# A nanobody interface around a tyrosine of an ArsR family regulator

A helical tyrosine stands out on this ArsR family transcriptional regulator from Cardiobacteriaceae, because all three binding loops (CDRs) of the starting nanobody meet it. Structures and binding effects alike are computed, not measured, and rest on a prediction model's assessment of each interface.

Target sequence: MMQDAVRAYRRRAILSLLEYDSDYRLSLDMLDLCLEQTGQNITYDQLQTEIAWLEEQGYISRSHPSPNLTMVTLTDRGLEIARGKARAHGIRDLRPSELRDIEARR

Starting nanobody: QVQLVESGGGLVQVGGSLRLSCVVSGSVDDLMMMGWYRQAPGKRREMVADILLNGKTFYAGSVKGRFTISRDNAKKTSYLQMNNVKPEDTGVYYCRLLSLLNYWGQGTQVTVSS

A model of the two together, with the target as the first chain:
Amino acid sequence: MMQDAVRAYRRRAILSLLEYDSDYRLSLDMLDLCLEQTGQNITYDQLQTEIAWLEEQGYISRSHPSPNLTMVTLTDRGLEIARGKARAHGIRDLRPSELRDIEARR
Amino acid sequence: QVQLVESGGGLVQVGGSLRLSCVVSGSVDDLMMMGWYRQAPGKRREMVADILLNGKTFYAGSVKGRFTISRDNAKKTSYLQMNNVKPEDTGVYYCRLLSLLNYWGQGTQVTVSS
């Protein structure tokens, strides 16, 4: 219940961080750093769990350019969710004011 | 509604200094990252600097050592101090905010003259 809401918020934050990057791609270490800065009390293992869930849903993909580096990239579907073009179960919905902000920019 | 308002752009001589400001208005959950991007005519918009909520900064290689990004969380404001400017720094500078959405400002023109 409360833990589900926290996970849903965190999942949206991850998608938004990835969208912020011009290549829609960040390392797992960078995601960890950015989420830590928002006051999210998340372990690295918990972050990997959320990344695995997002990948299973088809919203991101992982790659391992080297043994100690995991890169996370938005898929086209993930980008749609990040931009509020579609809703996704398990990811925080955008509030009406947030949707209006997207519409105002068109 | 969320708005990002840039100020401080204008004409500056090569080797000179300029300070850009960006004020965020409206209701946002988190100010996770604030940043400055720029676009020269005929080029793609590029990252100049980003600053995390805790003050950690990142810079494009072309501006490192010359530009400084900072933020005032109480005023919901970011600043870009541009020192020792070069002709290649000419362009439109956009304020950027990462909350649960990515927001852009309208842009402010910076022109470096010799």

Numbering is sequential along each chain, not by an antibody scheme. The tyrosine is the target's Y20. Elsewhere, CDR2 lies by the target's Q37, while CDR1 and CDR3 reach a charged region around R92 and E98. Mutations are always in the binder, and each variant is compared with the baseline, the best design so far.

## The charged region and its flanks

The first variant combines D to E at position 29 with L to V at positions 100 and 101. D29 forms salt bridges with the target's R92 and R95, L100 rests against Y9, R12, A13 and R92, and L101 against L94, E98 and I102. Expected binding is essentially unchanged, so the baseline stands. E29 keeps the bridges, but the shorter valines give up Y9, A13 and E98. Gains elsewhere, including a hydrogen bond from Y103 to the target's D101, may compensate.

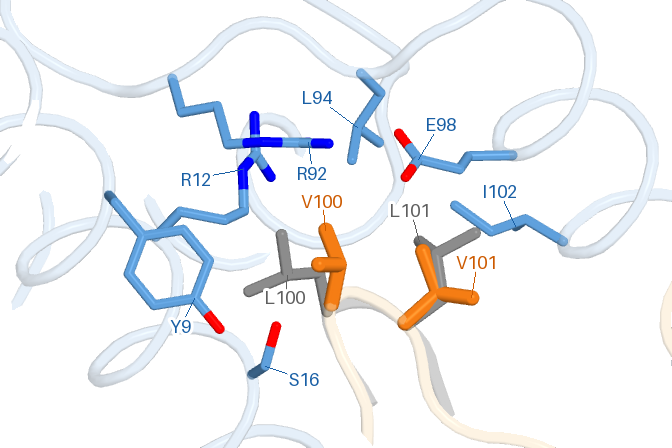
L to V at positions 100 and 101 near the target's R12, R92 and L94, with old side chains gray, new ones orange and target residues blue. Here and below, any dashes link polar atoms that lie close in one sampled model; the text counts only contacts that most of the models share.

Next come L to A at position 52, which touches the target's L33, and Y to I at position 103, which lies against D101. This variant is expected to be a much weaker binder. It has no reliable pose, and although both mutations remove packing surface, neither can be singled out.

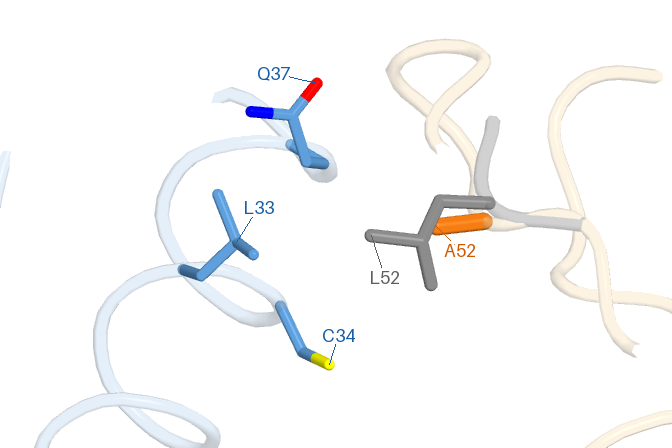
L to A at position 52, overlaid on the baseline pose by the target's L33, C34 and Q37.

## CDR2 and the target's Q37

N to G at position 54 removes a side chain that contacts and hydrogen-bonds to the target's Q37. The result is expected to be a much stronger binder and becomes the baseline. The backbones of G54 and Q37 now bond directly, K56 adds packing and a backbone hydrogen bond to Q37, and L52 moves from L33 to Q37. Glycine permits backbone angles that other residues disfavor, which probably lets the turn settle closer.

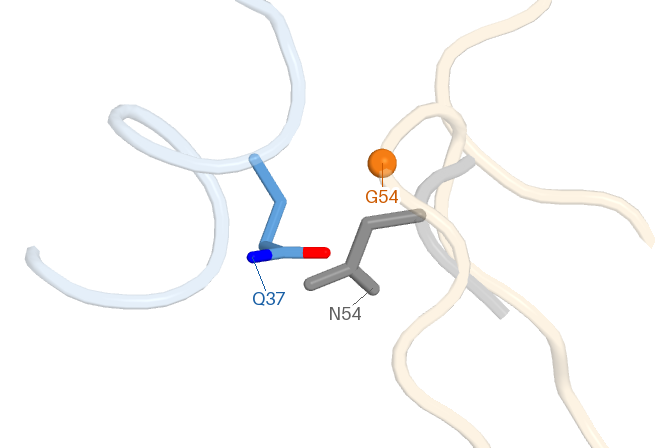
N to G at position 54 beside the target's Q37.

## CDR3 along the tyrosine's helix

L to F at position 100, in the patch formed by the target's Y9, R12, A13 and R92, is paired with N to S at position 102. N102 touches Y20 and hydrogen-bonds to E19, R105 and the S16 backbone. A stronger binder is expected, and both mutations carry forward. F100 keeps the leucine's partners, whereas S102 retains only E19 and R105. The ring may fill the patch better, but the serine could also contribute.

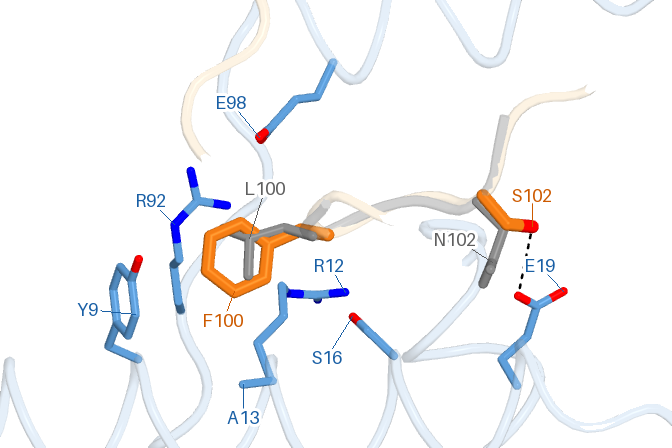
L to F at position 100 and N to S at position 102, with the target's Y9, R12, E19 and R92.

The following variant has S to H at position 99, S to Y at position 102 and Y to K at position 103. S99 grazes the target's S16, S102 bonds to E19 and R105, and Y103 packs and bonds with D101. It is expected to bind much more weakly, and no dependable pose emerges. Crowding where the serines sat and loss of the Y103 ring are both plausible causes.

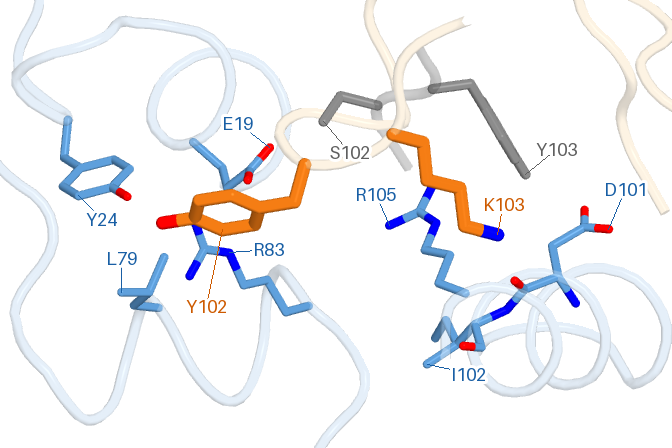
S to Y at position 102 and Y to K at position 103, overlaid on the baseline pose near the target's E19, D101 and R105.

L to I at position 98 alters a side chain nestled among the target's S16, L17 and Y20. Although it is only an isomer swap, a much weaker binder is expected. I98 reaches only Y20, and the backbone bonds from positions 54 to 56 to Q37 disappear. Branching nearer the backbone probably spoils a close fit, with effects that spread to CDR2.

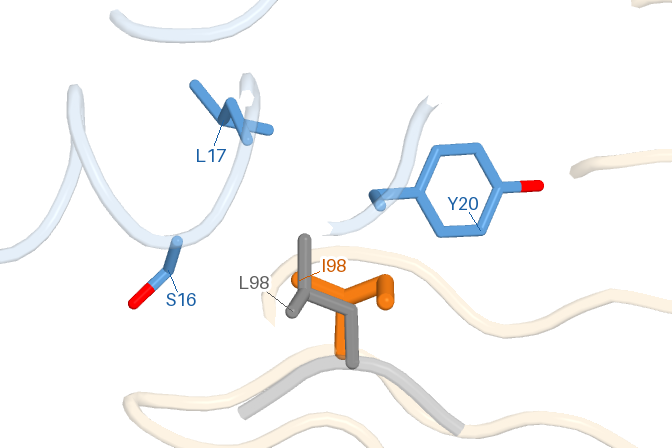
L to I at position 98 against the target's S16, L17 and Y20.

S to K at position 99 replaces a residue that only brushes the target's S16. This variant is expected to be a weaker binder. The lysine merely skims Y9 and S16, while the binder's D29 loses R95, D30 loses Y9 and L101 loses L94. A larger side chain here seems to disturb its neighbors.

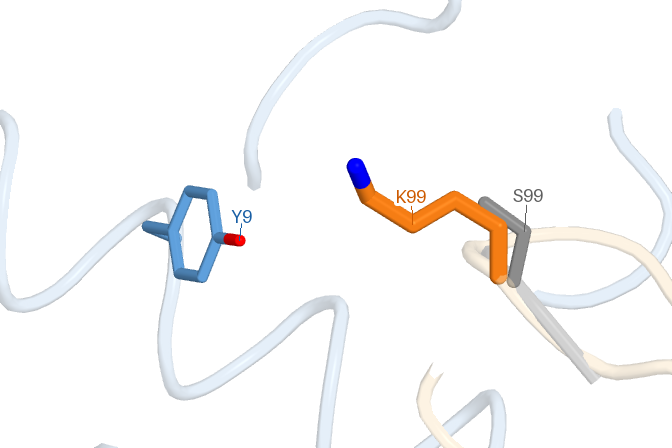
S to K at position 99 near the target's Y9.

## CDR1 and the surroundings of Y20

S to N at position 27 changes a residue in marginal contact with the target's R95 and S97. The variant is expected to be a comparable binder and is not adopted. N27 only grazes S97, suggesting that this position contributes little.

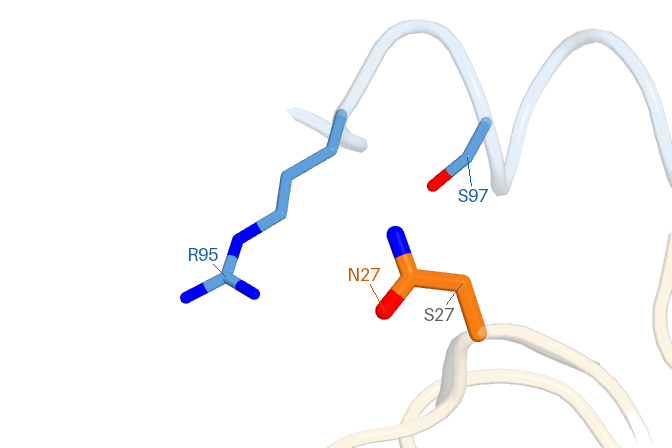
S to N at position 27 by the target's R95 and S97.

D to L at position 50 accompanies L to M at position 98. Both original residues lie against the target's Y20, with D50 also hydrogen-bonding to it. The pair is expected to give a much weaker binder, with no trustworthy pose. Leucine's side chain cannot supply that bond, and flexible methionine may fit poorly by S16 and L17.

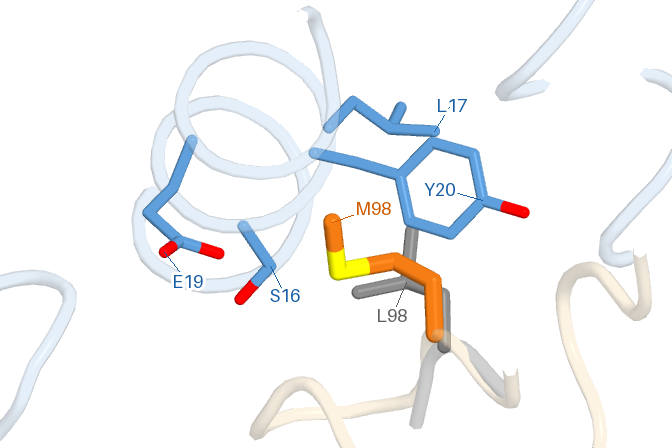
L to M at position 98, overlaid on the baseline pose with the target's S16, L17 and Y20.

Another variant combines D to T at position 29, D to Q at position 30 and G to D at position 35. D29 pairs with the target's R92 and R95, D30 bonds to Y9, and G35 scarcely reaches Y20. Binding is expected to be much weaker. In a shifted pose, T29 has no consistent partner, Q30 bonds to the T38 backbone and D35 engages Y20. The new bonds apparently do not make up for the displaced ones.

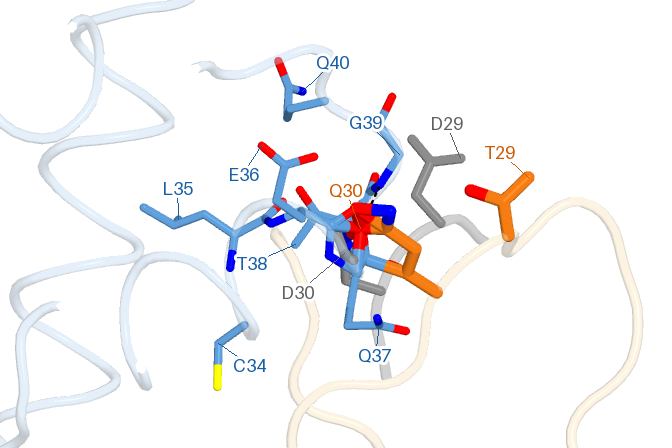
D to T at position 29 and D to Q at position 30, with the baseline overlaid on the new pose near the target's Q37 and T38.

L to F at position 98, beside the target's S16, L17 and Y20, comes with S to Q at position 102, beside E19 and R105. The expectation is a much weaker binder, and its placement is uncertain. Both replacements are larger and may crowd the helix.

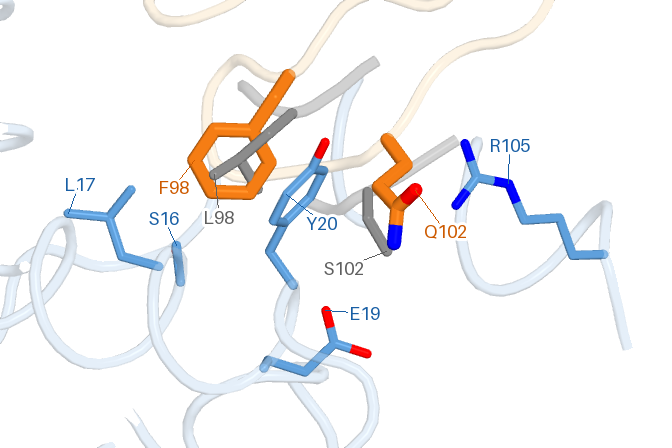
L to F at position 98 and S to Q at position 102, shown with the target's S16, E19, Y20 and R105.

R to Y at position 96 replaces a side chain that lies against the target's Y20 and bonds to its backbone. This variant is expected to be a much weaker binder. Y96 still touches Y20 but loses the bond, and D50 no longer packs there, although the binder's Y37 gains a hydrogen bond to it. Arginine's reach to the backbone probably matters more than an added ring.

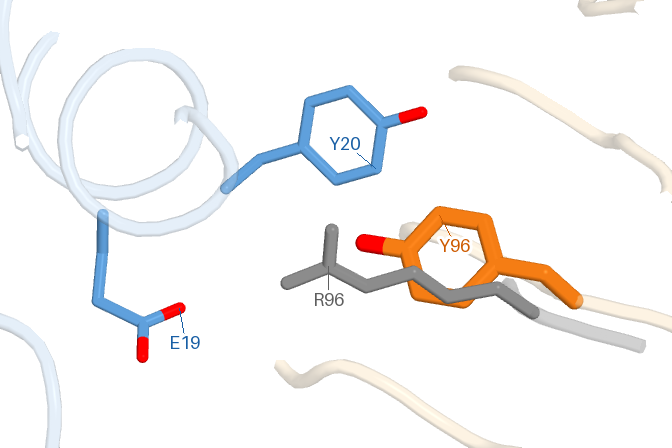
R to Y at position 96 beside the target's E19 and Y20.

## Contacts across the loops

D to S at position 29, M to V at position 33 and L to F at position 52 arrive together. D29 bridges to the target's R92 and R95 but sits near the like-charged E98, M33 touches Y20, and L52 meets C34 and Q37. The combination is expected to be a stronger binder and becomes the baseline. S29 hydrogen-bonds to R92, R95 and E98, V33 keeps Y20, and F52 extends to T38. L53 gains a backbone bond with Q37 and L101 reaches R83, while S102 loses E19. Relieved repulsion and broader packing are both possible explanations, and neither is isolated.

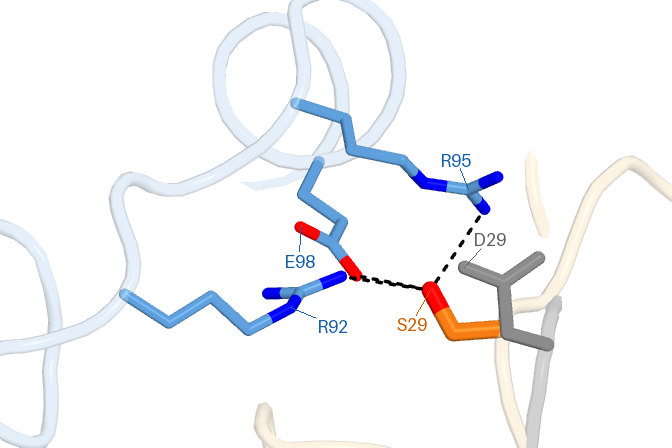
D to S at position 29 among the target's R92, R95 and E98.

The next variant has D to M at position 30, F to Q at position 58 and R to I at position 96, whose original residues contact the target's Y9, M30 and Y20, respectively. A much weaker binder is expected. The pose moves: the new methionine lies against Y9 and T38, Q58 bonds to Y20 and S22, and I96 has no stable contact. Losing the arginine's anchorage may contribute, as it appears to in the tyrosine variant.

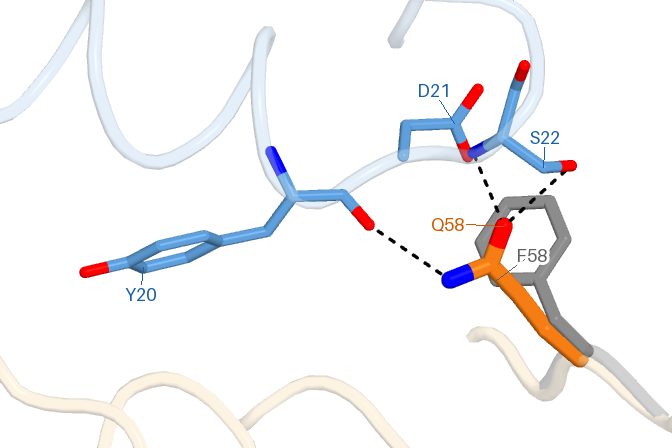
F to Q at position 58 near the target's Y20, D21 and S22, with the baseline overlaid on the new pose.

D to N at position 30 and Y to Q at position 103 alter the hydrogen-bond partners of the target's Y9 and D101. The variant is expected to be a much weaker binder and cannot be placed reliably. Both amides can still form hydrogen bonds, so the lost charge or lost ring may be responsible.

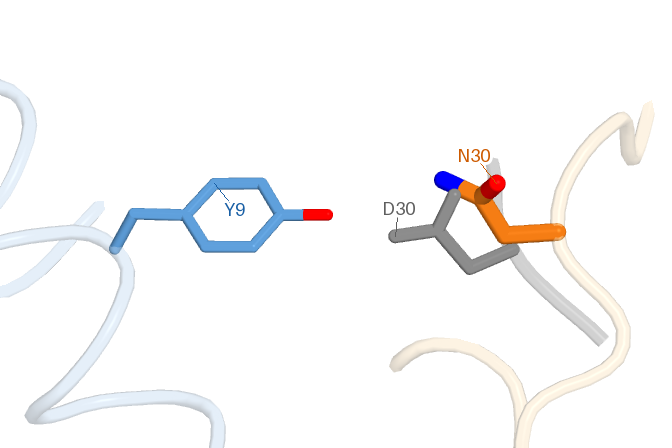
D to N at position 30, overlaid on the baseline pose by the target's Y9.

G to R at position 35, on the fringe of the target's Y20, joins L to F at position 98, which contacts S16, L17 and Y20. Here too a much weaker binder is expected, without a credible pose. The added bulk probably overfills the space around the tyrosine.

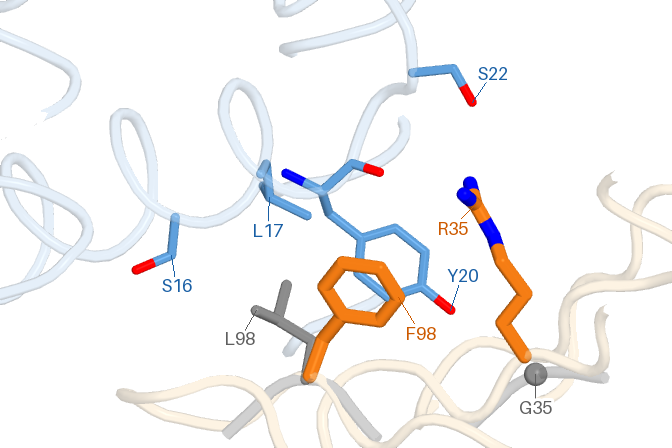
G to R at position 35 and L to F at position 98, overlaid on the baseline pose around the target's L17 and Y20.

## What the target asks of a binder

The best design carries S29, V33, F52, G54, F100 and S102. It has a confidently modeled interface and is expected to be a much stronger binder than the starting nanobody.

Final sequence: QVQLVESGGGLVQVGGSLRLSCVVSGSVSDLMVMGWYRQAPGKRREMVADIFLGGKTFYAGSVKGRFTISRDNAKKTSYLQMNNVKPEDTGVYYCRLLSFLSYWGQGTQVTVSS

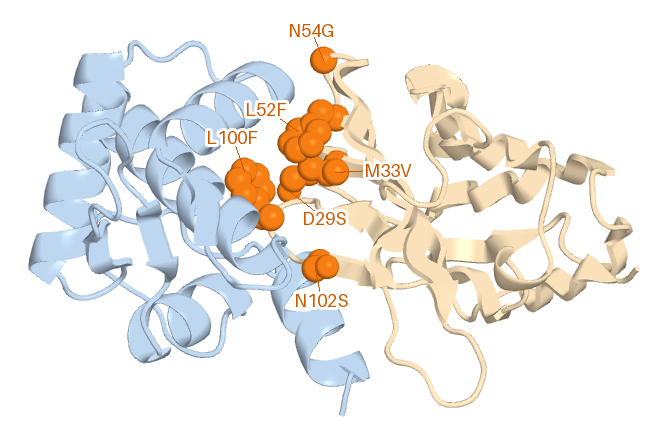
The final complex, with the target pale blue, the binder pale orange and side chains that differ from the start as orange spheres.

Around the target's Y20, the predictions favor leucine at binder position 98 and arginine at 96, each supported by a single mutation, with D50 as a hydrogen-bond partner. At Q37 they favor glycine at 54, in a turn that bonds through its backbone. Support for aromatic rings at 52 and 100, valine at 33 and serines at 29 and 102 comes only from combinations. The same caution applies to keeping D30 for the target's Y9 and Y103 for its D101.

The predictions argue against reshaping L98, removing the backbone bond made by R96, placing lysine at 99 and, less certainly, adding bulk at 35. Close fit to the helices appears to count for more than larger side chains or extra charge.